# Shaping a minibinder against a Fictibacillus cytosolic protein

A phenylalanine in a loop lay at the heart of the binding site on this target, a cytosolic protein from Fictibacillus. Around it were aliphatic side chains and several basic residues.

Target sequence: MLRRLQNVLKNNSETSENHYDPLLRTPYFKANRTSVMDALEDLVRQKQNYKLLGSSRERGEFSFQVTSPRKAFVVVTATTLRPYRTAIDFNVSTESALPVDFGYSKKVIANVTEELKGKLEYIGTSLMENN

Starting minibinder, 73 residues: SPEEEGFRELYRSFDRNTASYFADVLKEIGLDYDPEELYRLAMEFLERKGSGDALEVVLELIEELERRYEARQ

Folding the sequences together gives this model.
Amino acid sequence: MLRRLQNVLKNNSETSENHYDPLLRTPYFKANRTSVMDALEDLVRQKQNYKLLGSSRERGEFSFQVTSPRKAFVVVTATTLRPYRTAIDFNVSTESALPVDFGYSKKVIANVTEELKGKLEYIGTSLMENN
Amino acid sequence: SPEEEGFRELYRSFDRNTASYFADVLKEIGLDYDPEELYRLAMEFLERKGSGDALEVVLELIEELERRYEARQ
């Protein structure tokens, strides 16, 4: 089984700095943690299919449920490396008895990232912003 | 049985939204399927299969989609 099929054959996706899939590399924004947390709260309030589960501004953690088209749990971690440089990491699990989600958890990451790009200034992914 | 339950859930949950997400992932690995075509092919495959372990059925579906794609080339 090819490594590339792993996005189909699992029900969880997460971002990381050096992810082999460029679409799952950690996105960075020109914002501080407070602004990221505000944007996440606005996003969840605006979307009827997003339901707030919890947040901690102290830890930069935010969690919510996507209720449709498939149920998923989303955990977002905001890490400010320096003023106006915040990494946003996702961990998404599809809520299903099936061991596969056909790429849904990855699509959720992409969708939420794009929605955040509408609220915050996107810088890019990973190490190219490492100064 | 757990296997019967898993296959039924696979069959019931594979809708057009799922085909759209699946098409995006398949395209990333070089299998460029139209989402509507993918939906029809996948549903036909699942109906023909009728039962099986959900993961094994999905692996077989991907192999079928690979074979069909290569036949076009």
């Amino acid at each position: 089984m090819l490594r590339r099929l792993q996005n189909v054959l699992k029900n969880n996706s997460e971002t990381s700095e050096n992810h082999y899939d460029p679409l799952l590399r950690t996105p960075y924004f020109k914002a501080n943690r407070t602004s990221v947390m505000d944007a996440l709260e606005d996003l969840v309030r605006q979307k009827q299919n997003y339901k707030l589960l919890g947040s901690s501004r102290e830890r930069g953690e935010f969690s919510f449920q996507v209720t449709s088209p498939r149920k998923a749990f989303v955990v977002v971690t905001a890490t400010t490396l320096r003023p106006y440089r915040t990494a946003i990491d996702f961990n998404v699990s599809t809520e299903s008895a099936l061991p596969v989600d056909f790429g849904y958890s990855k699509k959720v990451i992409a969708n939420v990232t794009e929605e955040l790009k509408g609220k915050l200034e996107y810088i890019g992914t990973s190490l190219m912003e490492n100064n | 049985s757990p296997e019967e339950e898993g296959f039924r859930e696979l069959y019931r949950s594979f809708d057009r939204n799922t085909a759209s997400y699946f098409a995006d992932v398949l395209k990333e690995i070089g299998l460029d399927y139209d989402p509507e075509e993918l939906y029809r092919l996948a549903m036909e495959f699942l109906e023909r299969k009728g039962s099986g372990d959900a993961l094994e059925v999905v692996l077989e579906l991907i192999e079928e989609l690979e074979r069909r794609y290569e036949a076009r080339q």

That phenylalanine, target F102, met binder L10, F14, T18, F22 and V58. Binder helix 2 supplied much of the interface, with helices 1 and 4 alongside. All structures and outcomes here were computed from models of the interface, not measured. Each step made replacements in the reference, the best design up to that point.

## Helix 2 and the target's phenylalanine loop

Step 1 made F22->D/D24->E, and computed binding went down sharply. In helix 2, F22 had rested against target V8 and F102, sharing a backbone hydrogen bond with the latter, while D24 paired with target K107. The variant could not be placed reliably. Putting a carboxylate among nonpolar groups was probably more disruptive than lengthening an acid, though neither replacement was isolated.

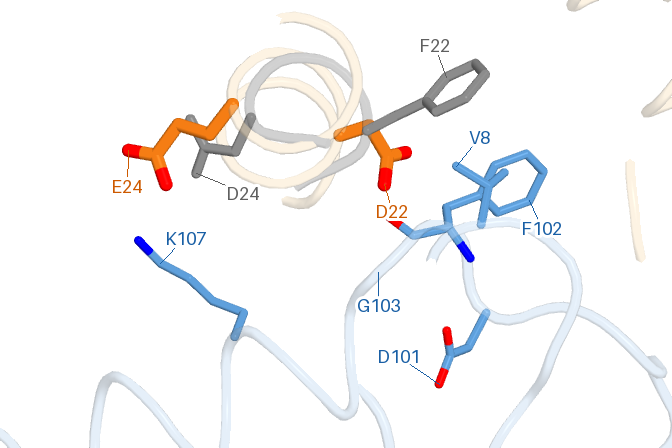
F22->D/D24->E laid onto the earlier pose, with old side chains gray, new ones orange, and target residues including V8, F102 and K107 blue. Each close-up shows one of several predicted models, with close polar atoms joined by dashes; the text follows the consensus of the predictions, so the two can differ.

With F22->I/V25->Y/E28->Y/L55->M in step 2, predicted affinity decreased greatly. Binder V25 had touched target N7 and V8, E28 had formed a salt bridge with target K106, and L55 in helix 4 had only grazed the site. No dependable arrangement emerged. Losing the F22 ring or the E28 charge, or crowding by the tyrosines, could each have contributed.

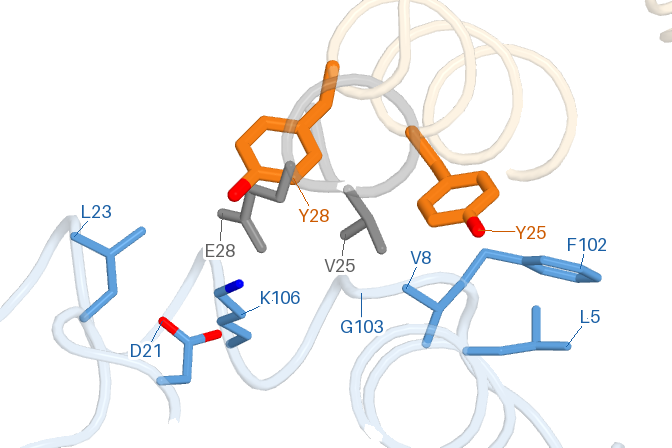
V25->Y/E28->Y near target V8, D21, F102 and K106.

Step 3, Y21->I/I29->W, was predicted to diminish binding. Binder Y21 had lain against target P69, Y104 and K107, whereas isoleucine reached G103 and Y104. Binder W29 kept target R4 and L5 and added V8, while the backbone bond from binder F22 to target F102 disappeared. Wider packing at position 29 apparently did not make up for the other changes.

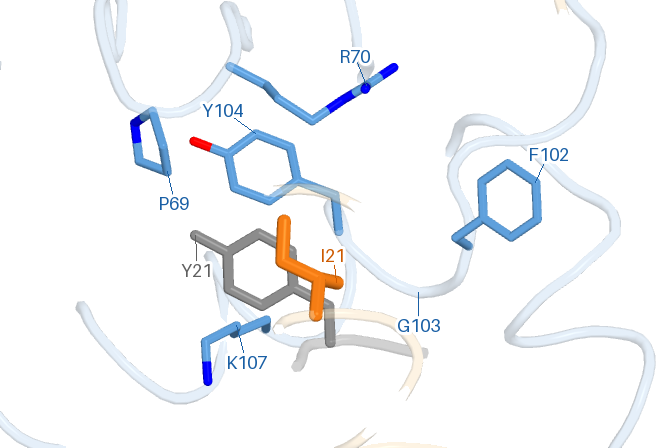
Y21->I beside target P69, G103, Y104 and K107.

Computed binding went far down with E9->N/I29->R in step 4. In helix 1, E9 had leaned on target L98, which the shorter asparagine scarcely reached. Binder R29 kept target L5 but lost R4, plausibly because the arginines repelled each other. New helix 4 contacts with target L2 and Q6 did not compensate.

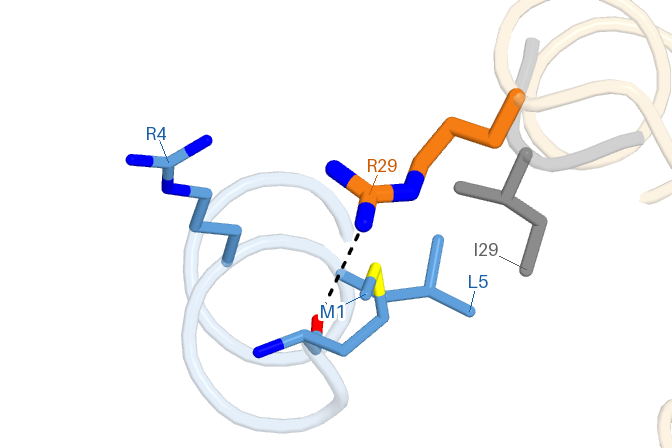
I29->R with target M1, R4 and L5.

Step 5 introduced E9->R/F22->L, and predicted affinity decreased steeply. The replacements reversed a charge beside target L98 and removed the ring that met target V8 and F102, leaving no trustworthy model of the complex. Together with step 2, this suggested that hydrophobicity alone might not suffice at position 22, although other replacements accompanied it each time.

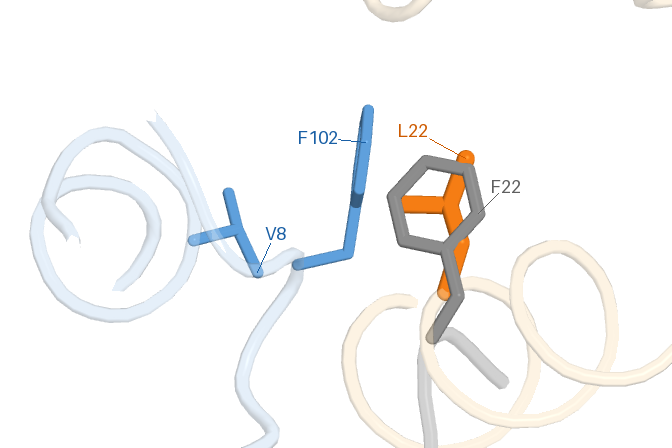
F22->L next to target V8 and F102.

In step 6, Y21->D alone was predicted to boost binding. The tyrosine's packing gave way to salt bridges with target R70 and K107, so an acid seemed to suit this basic patch better than a ring. The backbone bond between binder F22 and target F102 was lost again, evidently a tolerable loss. This design became the reference.

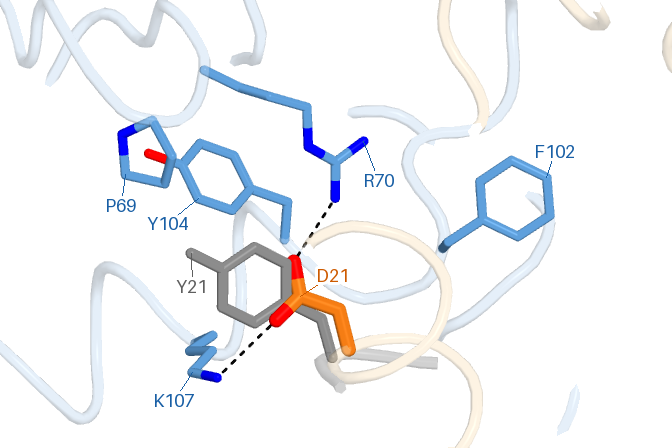
Y21->D among target P69, R70, Y104 and K107.

## The nonpolar surface around target V8, L9 and L98

Step 7 made S13->G, and computed binding went down markedly. This helix 1 serine had only brushed target L98 in the reference, and glycine made no lasting contact, so the contacts did not explain so large a loss. Glycine's flexibility may have loosened the end of the helix next to binder F14.

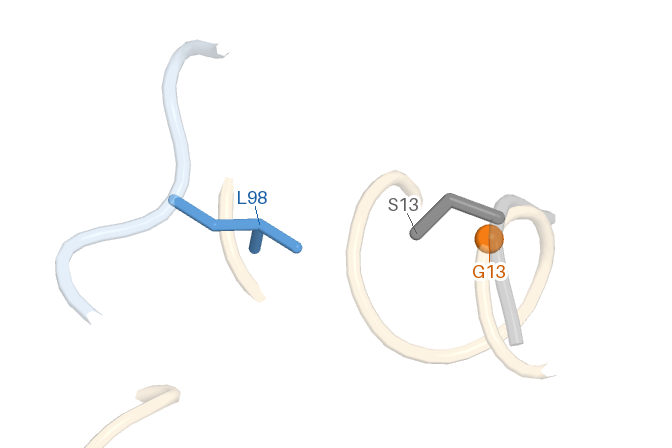
S13->G near target L98.

Step 8 combined E9->D/D21->H/F22->W/L59->W and was predicted to diminish binding severely. Its placement on the target was uncertain. Histidine removed the acid that paired with target R70 and K107, and aspartate shortened the side chain on target L98. The tryptophans may also have been too bulky against target V8, F102 and L9.

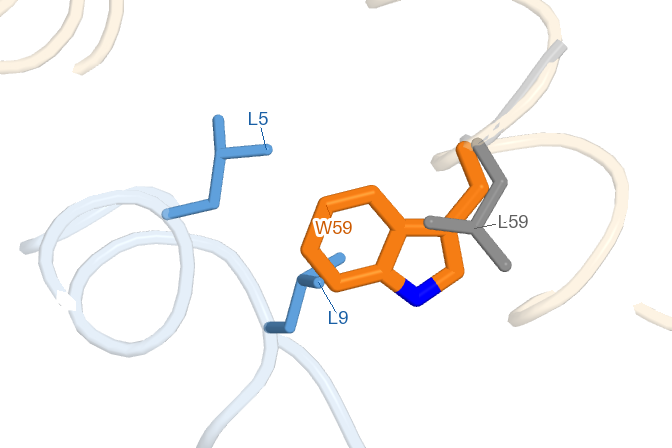
L59->W laid onto the earlier pose, beside target L5 and L9.

Predicted affinity decreased sharply with F14->W/F22->W/V25->L/L55->K in step 9. Binder F14, F22 and V25 had together covered target F102 and V8, while L55 met target L9. No reliable complex was obtained. Enlarging several neighbouring side chains may have overfilled the interface, but no single replacement could be blamed.

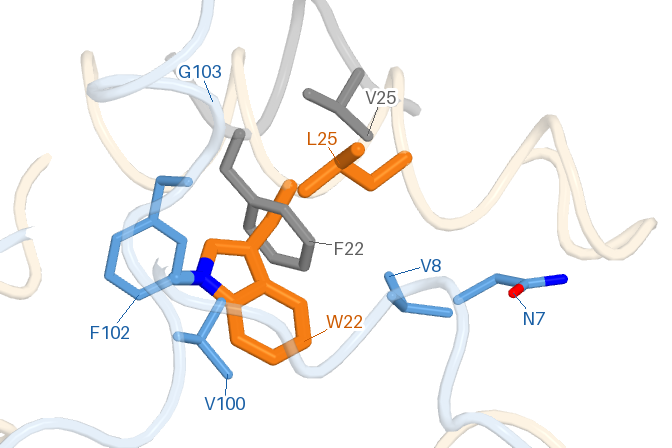
V25->L/F22->W with target N7, V8 and F102.

Step 10 paired V25->S/L55->K, and computed binding went up. Position 25 traded packing against target V8 for a hydrogen bond to the backbone of target F102. Binder K55, where leucine had simply rested on target L9, bonded to that residue's backbone and lay along target P99 and V100. Lysine can do both because its charged tip sits on a long hydrocarbon stem. Although binder I29 lost target R4, both replacements were carried forward, with the credit shared.

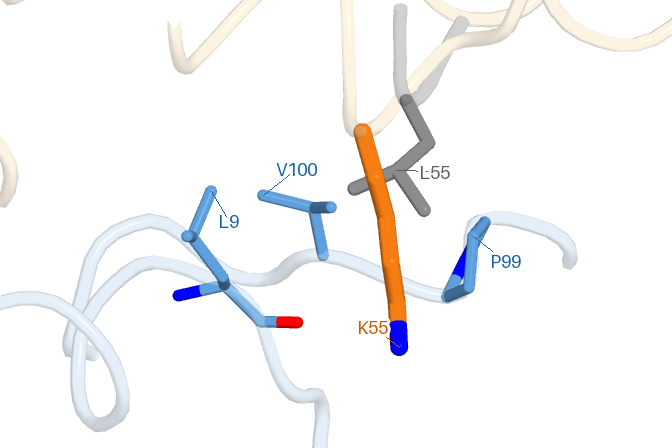
L55->K alongside target L9, P99 and V100.

## The rim of the site and the supporting helices

G6->A/D24->L, in step 11, was predicted to diminish binding greatly. Position 6 in helix 1 skimmed target L98 before and after. Binder L24 touched target K106 but gave up the salt bridge to K107, and binder K55 lost its hydrogen bond to target L9 and its contact with V100. These lost polar interactions were a likely cause.

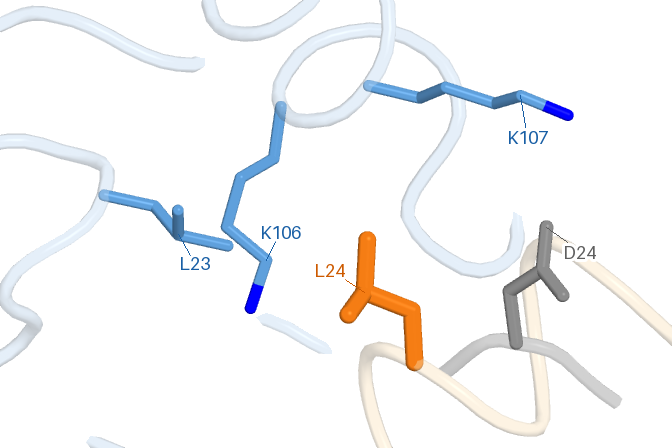
D24->L near target L23, K106 and K107.

Step 12 tried F14->I, and predicted affinity decreased. This loop position still touched target F102, but binder L10 lost target L98, while binder T18 gained target R70. A flat aromatic ring probably fitted this corner better than a smaller, branched side chain.

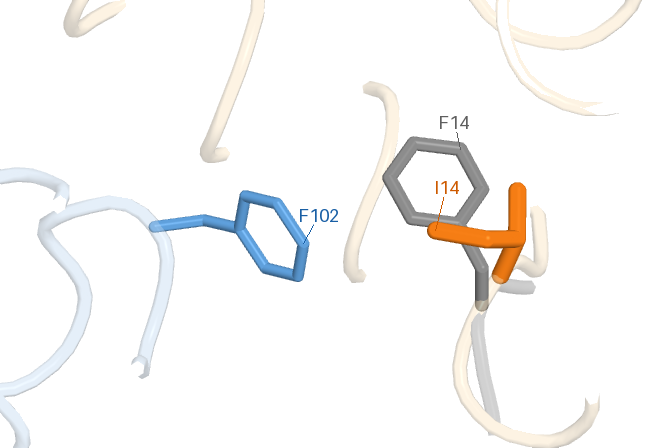
F14->I beside target F102.

After M43->K in step 13, computed binding was essentially unchanged. Neither side chain at this helix 3 position held any contact with the target, which fitted the lack of effect. The reference stayed as it was.

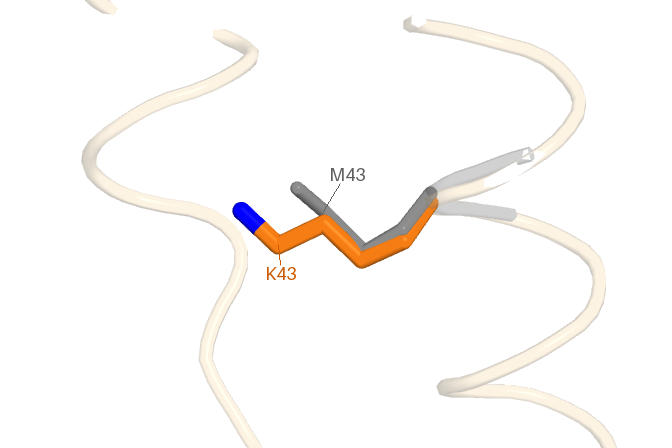
M43->K, with no target residue close enough to be drawn.

In step 14, E3->D/N17->I/M43->K/L59->K increased predicted affinity. In helix 2, N17 had touched target P69, and isoleucine extended that packing to R70. In helix 4, K59 settled against target L9, which leucine had hardly reached. Binder E28 also gained a backbone hydrogen bond with target R4. Positions 3 and 43 stayed off the target, making 17 and 59 the likelier contributors, though neither was tested alone. All four replacements entered the reference.

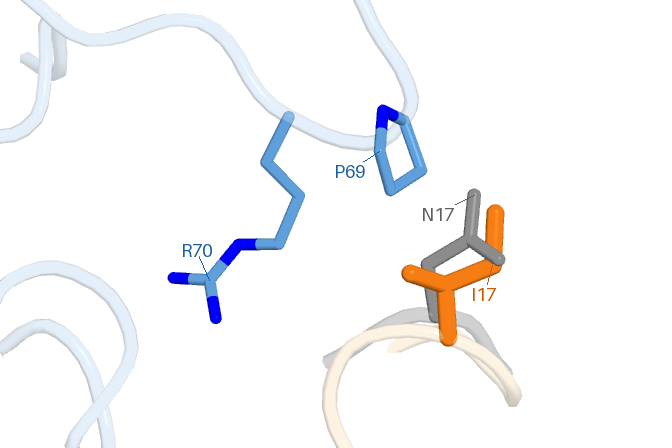
N17->I with target P69 and R70.

Step 15 made E9->M/L10->N/K59->L/E66->K, and computed binding went down a long way. Binder M9 only grazed target L98, and N10 lost leucine's contact with target F102. Binder L59 drew back from target L9, and K55 lost both its packing and its hydrogen bond there. Position 66 remained out of contact. Thinner coverage of both nonpolar spots plausibly explained the loss.

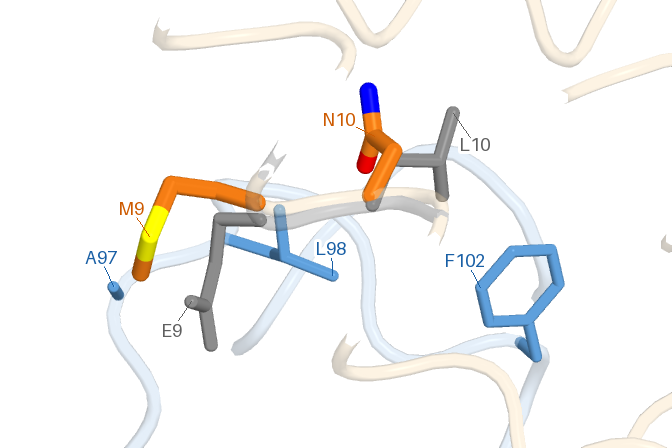
L10->N/E9->M near target A97, L98 and F102.

With E66->A in step 16, predicted affinity stayed about level. Neither glutamate nor alanine at this helix 4 position engaged the target steadily, and the replacement was not kept.

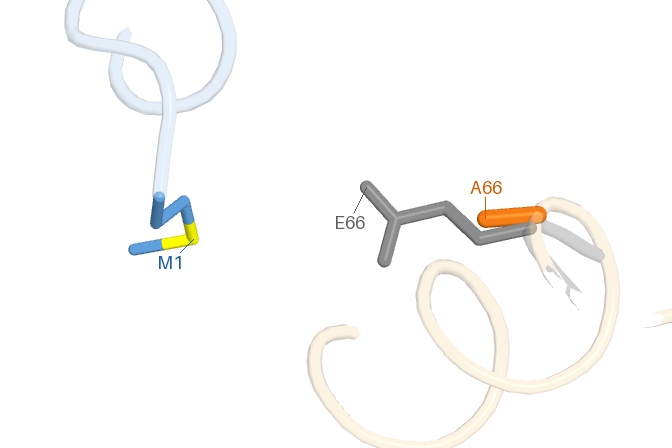
E66->A with target M1.

## The whole interface

The best design came from step 14, and its predicted affinity was far above that of the start. It carried E3->D/N17->I/Y21->D/V25->S/M43->K/L55->K/L59->K.

Final sequence: SPDEEGFRELYRSFDRITASDFADSLKEIGLDYDPEELYRLAKEFLERKGSGDAKEVVKELIEELERRYEARQ

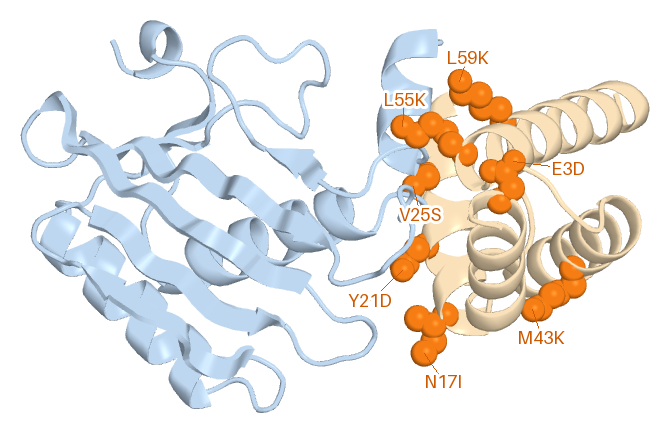
The final complex, with the target pale blue, the binder pale orange, and side chains that differ from the start as orange spheres.

The predictions favored a nonpolar cradle for target F102, built from binder L10, F14, F22 and V58 with help from T18. Phenylalanine did better than isoleucine at 14, and every variant lacking F22 fared much worse, although each carried other replacements too.

Around that core, the models favored acids at binder 21 and 24, facing the basic patch of target R70 and K107, with the clearest evidence at 21. In combination, they also favored isoleucine at 17 against target P69 and R70, a small hydrogen-bonding serine at 25, and lysines at 55 and 59 reaching target L9. Binder E9, E28 and I29 retained their contacts with target L98, K106 and L5, respectively.

The predictions argued against glycine at binder 13, and against combinations that added bulk at 22 and 25, removed the acid at 21 or 24, made position 10 polar, or put arginine at 29 beside target R4.